Reshaping a minibinder for a putative sensory transduction regulator

The starting design was a helical minibinder of 91 residues that lay with its second and third helices against a mostly helical patch of its target, a putative sensory transduction regulator from Alphaproteobacteria. Nothing here was measured: every structure and every outcome was computed.

Target sequence: MKLTSTLAGSSLALALTLSAQAQDLLTGADTDAILTAAKVLGTAELHTQPNGDPLIDATTNGTAYQIYFKNCTAHAACEDLNFYVGFQIQPGLDDINAWNRDKRFSRAYLDERGDAVVEMDLDLVQGVTPNYLSSQLALWEQVVAEFAMYIGYP

Starting design: MEKMSEKEVRKLAKDLYKFVKKKYKELKKAGADKKKIKVAKYFLKRAKKYLKLGLYHAFVVVLKEAFRLLRDLGADFDEELEAALEELAQQ

Along the binder's helix 2, V39, Y42, F43 and Y50 covered a surface that included the target's A138, A145 and M149, while the binder's R46 formed a salt bridge with target E141. From helix 3, V61 rested on target A138 and L139, and R68 paired with target E146. Each candidate was made by swapping residues in the best design so far, called the parent.

The first candidate changed A to M at position 58 and V to H at position 62, both in helix 3. The alanine had grazed target S134, S135 and A138, and the valine target A138 and E141. With these swaps in, the design ended up a far weaker binder in prediction and had no reliable pose. The larger side chains may have crowded the target helix, though either swap could have been responsible.

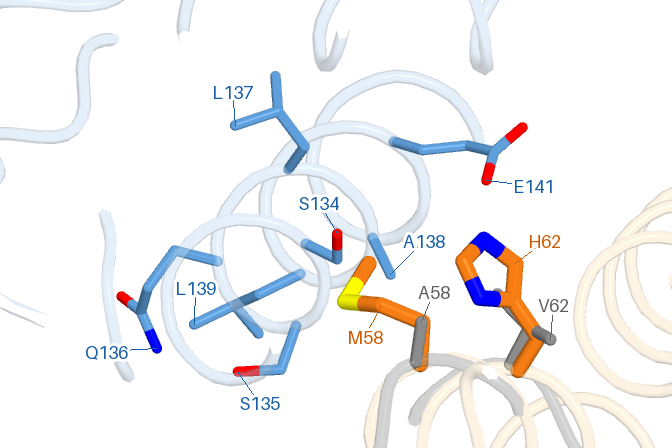
A to M at position 58 and V to H at position 62, laid onto the parent's pose near target S134, A138 and E141, with old side chains gray, new ones orange and target residues blue. The close-ups each come from a single predicted structure, whose polar contacts are dashed; the text goes by what most predictions agree on, which may be fewer bonds.

Next came K to L at position 3, in a loop without lasting target contact, and K to Y at position 36, where the helix 2 lysine brushed target M149. The pair was predicted to benefit binding and became the parent. Y36 settled against M149, while the binder's L3 stayed out of the interface. An aromatic ring suits methionine's greasy side chain, making position 36 the likelier source of the gain, although it was not tested alone.

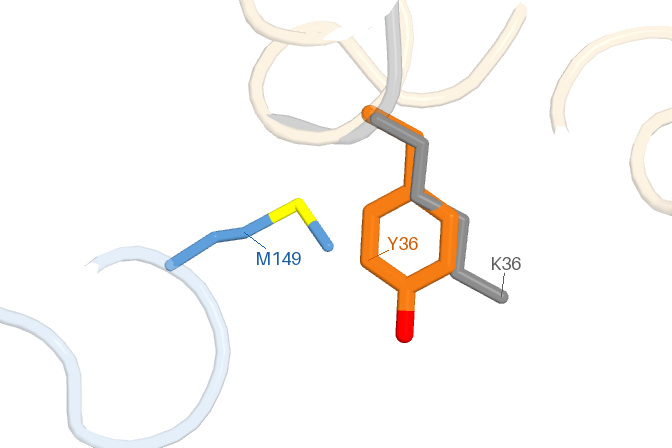
K to Y at position 36 beside target M149, with the old binder laid onto the new pose.

R to Y at position 46 replaced the helix 2 arginine that lay against target E141, paired with its charge and hydrogen bonded to the backbone of target V40. Predicted affinity fell steeply, and no convincing pose emerged. A rigid, neutral ring probably could not stand in for arginine's flexible reach and positive tip.

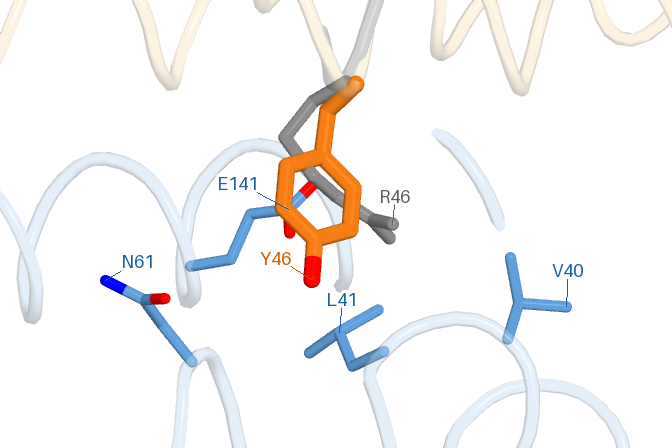
R to Y at position 46, laid onto the parent's pose near target V40, L41, N61 and E141.

V to I at position 62 added one carbon to a side chain that only just reached target A138 and E141. This swap yielded a stronger predicted binder and was carried forward. The isoleucine packed against target E141 and Q142, apparently filling a small gap. Even polar residues have carbon stems on which a hydrophobic neighbor can rest.

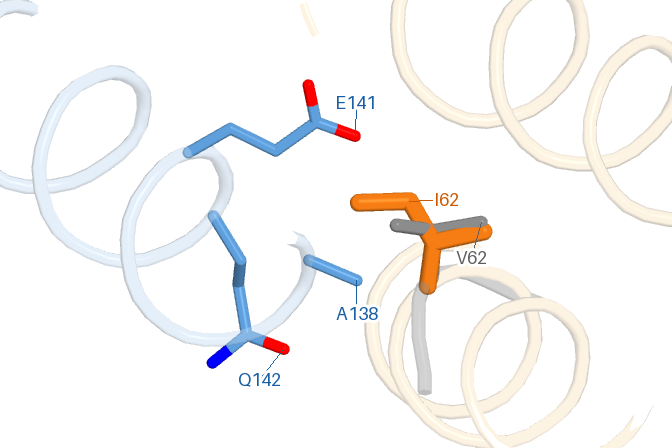
V to I at position 62, with target A138, E141 and Q142.

E to D at position 65 shortened a helix 3 side chain that leaned on target Q142, close to the like charge of target E146. Relative to the parent, this was expected to be highly detrimental, and the binder could not be placed with confidence. Aspartate keeps the negative charge while offering less carbon for packing and less support for a helix, which may explain the loss.

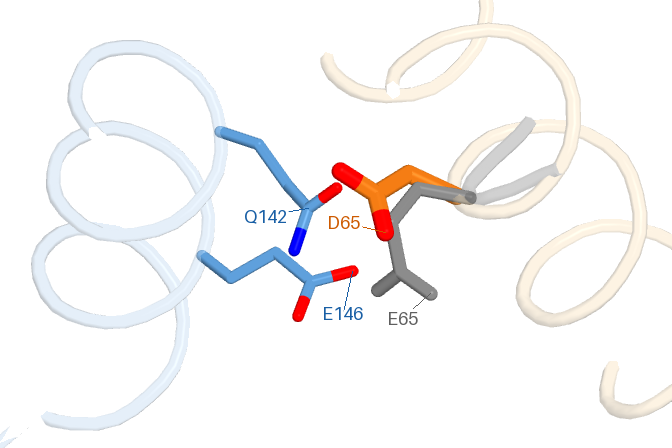
E to D at position 65, laid onto the parent's pose beside target Q142 and E146.

Another candidate combined V to I at position 39, which touched target M149, with I to H at position 62, which touched target E141 and Q142. Predicted affinity dropped sharply, leaving no dependable pose. Histidine at 62 had now appeared in two heavy losses, suggesting that a polar ring fitted poorly there, but each time it had company.

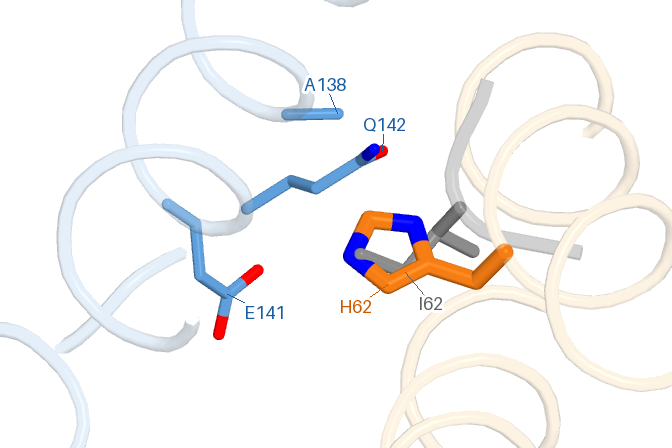
I to H at position 62, with target A138, E141 and Q142.

In helix 2, F to L at position 43 came with K to R at position 49. The phenylalanine had spread across target Q142, A145 and E146, whereas the lysine skimmed target V40. The swaps left a much weaker binder in the model, with no settled placement. Losing the broad ring seemed the more plausible cause, though the two effects could not be separated.

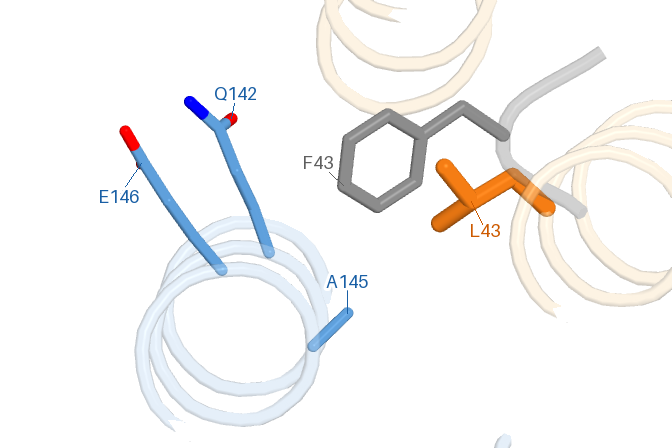
F to L at position 43, with target Q142, A145 and E146.

Then came Y to R at position 36, on target M149, and E to A at position 65, on target Q142 and near target E146. Together they were predicted to help binding, and this candidate became the parent. The arginine still lay on M149, and the alanine still reached Q142. Removing an acid beside E146 probably eased repulsion, but the added positive charge at 36 could also have suited this acidic surface.

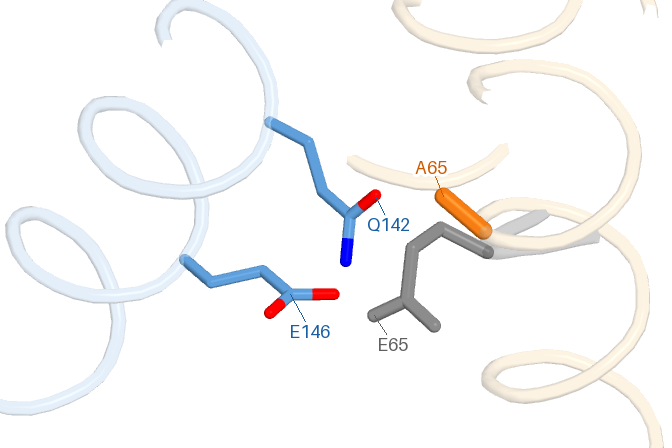
E to A at position 65, with target Q142 and E146.

Y to F at position 42 was paired with A to V at position 58. The tyrosine had rested on target N61 and A145, and the alanine on target S134. Computed affinity went far down. The phenylalanine kept the same partners, the valine added target A138, and new hydrogen bonds formed elsewhere. However, the binder's Y50, L55 and V61 lost their packing on target A138, S134 and L139, respectively. The branched valine may have wedged its neighbors away.

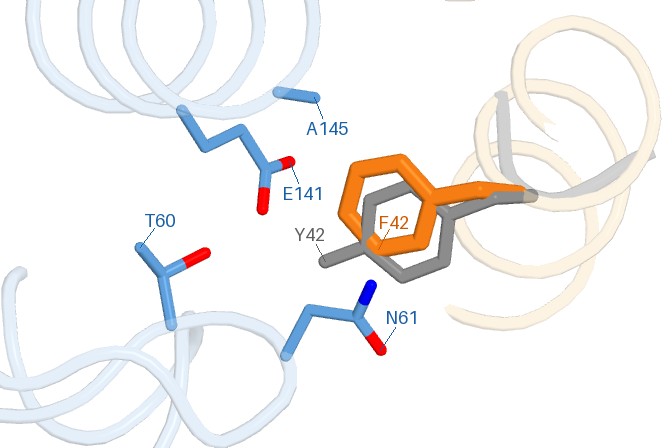
Y to F at position 42, with target T60, N61, E141 and A145.

F to M at position 43 and A to M at position 65 replaced the ring covering target Q142, A145 and E146 and the methyl group touching Q142. With both in, the binder was predicted to be far weaker and had no trustworthy pose. A flexible chain may have been a poor substitute for the flat ring, an awkward fit at 65, or both.

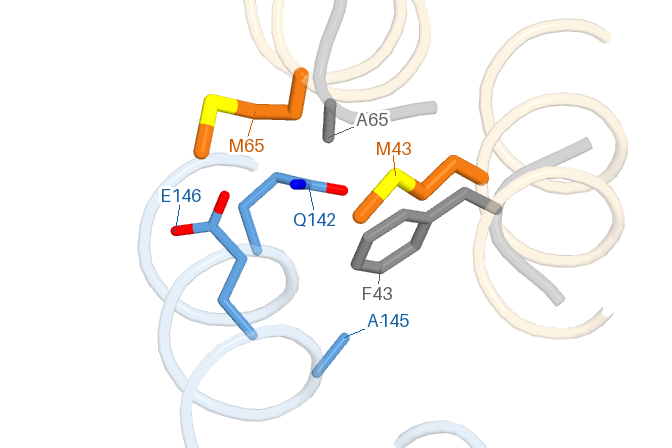
F to M at position 43 and A to M at position 65, with target Q142, A145 and E146.

The next pair was R to Q at position 36, against target M149, and L to K at position 55, a loop residue resting on target S134. It was predicted to be detrimental relative to the parent. The pose shifted, and the binder's Y42 gained a hydrogen bond to target E141. The glutamine held on to M149, but the lysine hardly met S134, so looser loop packing or the lost charge at 36 may have contributed.

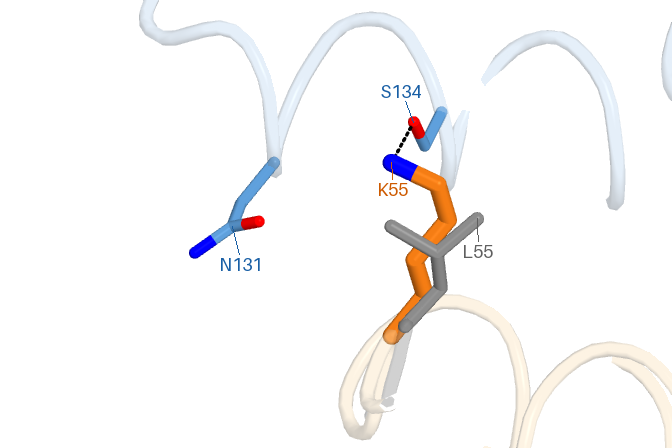
L to K at position 55, with target N131 and S134.

Y to F at position 42 returned alongside L to A at position 55, altering the residues on target N61 and A145 and on target S134. Predicted affinity stayed about the same, and the parent was kept. The ring held its contacts, the alanine only grazed S134, and the binder's K35 came off target M149. Neither the hydroxyl nor the leucine seemed essential, which pointed toward valine at 58 as the trouble in the earlier pairing.

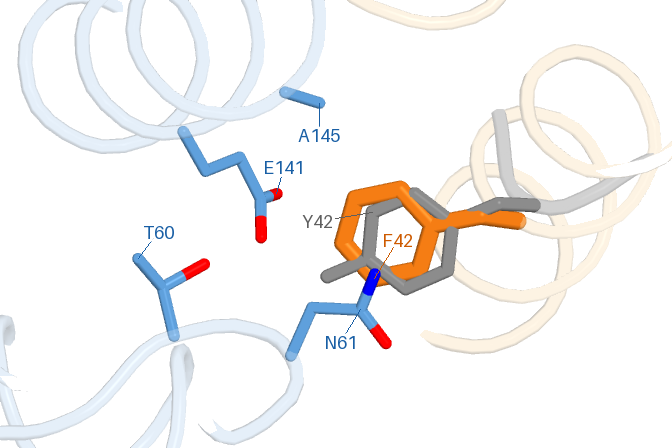
Y to F at position 42, near target T60, N61, E141 and A145.

Y to N at position 42 removed the ring from target N61 and A145 altogether. With this swap, the design was expected to bind much like the parent, which stayed in place. The asparagine retained only N61. The binder's R46 drew closer to target V40 and L41, perhaps offsetting losses that included the hydrogen bond from binder Y50 to target E141.

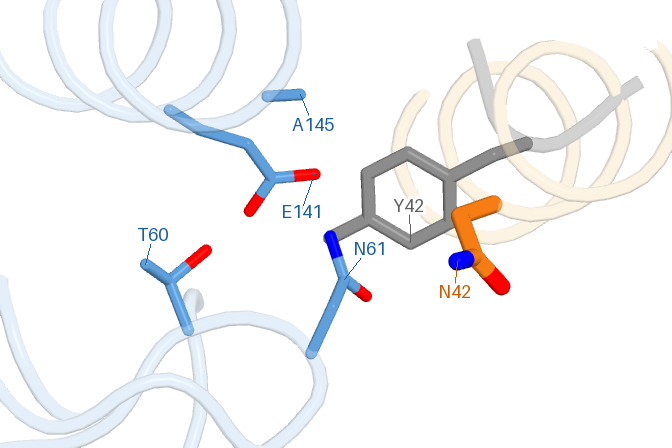
Y to N at position 42, with target T60, N61, E141 and A145.

Y to F at position 42, on target N61 and A145, was also tried with L to V at position 69, a helix 3 residue in faint contact with target M149. The combination was predicted to be roughly neutral and was not adopted. The phenylalanine packed as the tyrosine had, while the valine made no lasting contact, suggesting that position 69 contributed little.

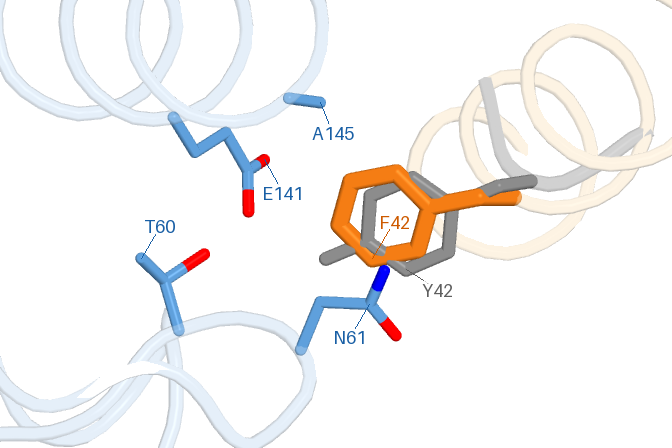
Y to F at position 42, beside target T60, N61, E141 and A145.

R to K at position 46 and A to L at position 65 changed the arginine linking target V40 and E141 and the alanine on target Q142. Predicted affinity plunged, and no credible pose remained. Lysine keeps the charge but lacks arginine's fan of hydrogen bond donors, and leucine may have been too bulky near the helix. Either could account for the result.

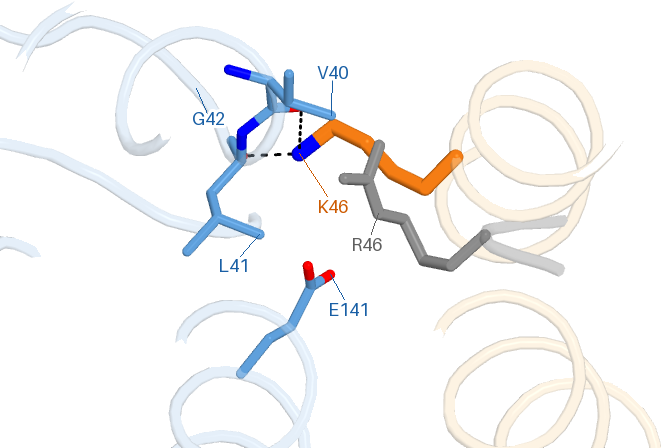
R to K at position 46, with target V40, L41, G42 and E141.

R to Q at position 46 altered the same link to target V40 and E141, this time with L to N at position 55, on target S134. These swaps gave a weaker predicted binder. The glutamine hydrogen bonded to both of the arginine's partners, and the asparagine to S134. Yet the salt bridge was gone, and the binder's Y42, F43 and Y50 each lost some packing. Extra hydrogen bonds apparently did not compensate.

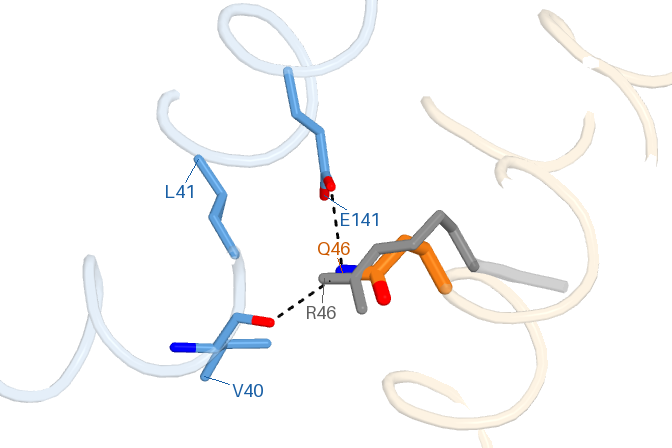
R to Q at position 46, with target V40, L41 and E141.

A to Y at position 58 and I to L at position 62 replaced the alanine on target S134 and the isoleucine on target E141 and Q142. The pair was expected to harm binding relative to the parent. The tyrosine spread over target V40, L41, S134, L137 and A138 and hydrogen bonded to the backbone of target A37, while the leucine moved onto A138. In the shifted pose, the binder's K35 and R36 left target M149, and its F43 left target A145. Gains at one end seemed to have pried up the other.

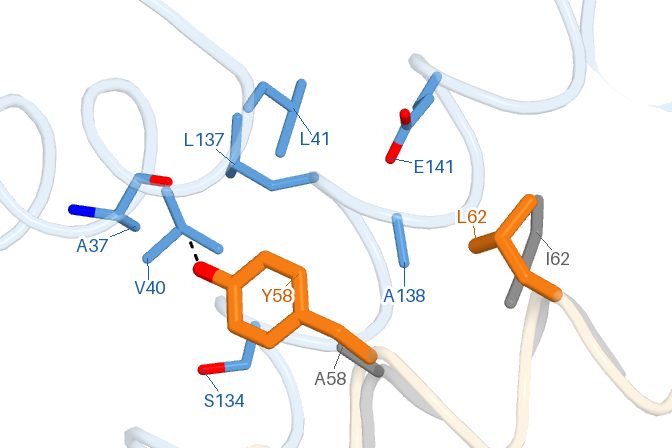
A to Y at position 58 and I to L at position 62 near target V40, L41, S134 and A138, with the old binder laid onto the new pose.

The best design was therefore the eighth candidate, with a confidently modelled interface and far better predicted binding than the start. Its net swaps were K to L at position 3, K to R at position 36, V to I at position 62 and E to A at position 65.

Final design: MELMSEKEVRKLAKDLYKFVKKKYKELKKAGADKKRIKVAKYFLKRAKKYLKLGLYHAFVVILKAAFRLLRDLGADFDEELEAALEELAQQ

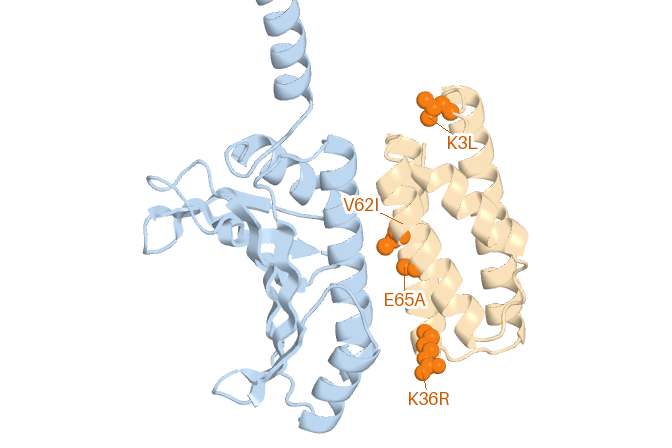
The final complex, with the target pale blue, the binder pale orange and side chains that differ from the start as orange spheres.

For this target, the predictions favored an arginine at binder position 46, joining target E141 to the backbone of target V40. Around it they favored close packing: F43 over target Q142, A145 and E146, and isoleucine at 62 against target E141 and Q142. The binder's Y50 and V61 covered target A138, though neither was varied. Position 65 did best as a small, neutral alanine near target E146, and position 36 with a long side chain lying on target M149, although those swaps came together. Position 42 was forgiving.

The predictions argued most directly against tyrosine at 46 and aspartate at 65. Paired swaps also cautioned against other replacements for R46, losing the ring at 43, histidine or leucine at 62, and outgrowing alanine at 58, where added contacts came with lost packing elsewhere.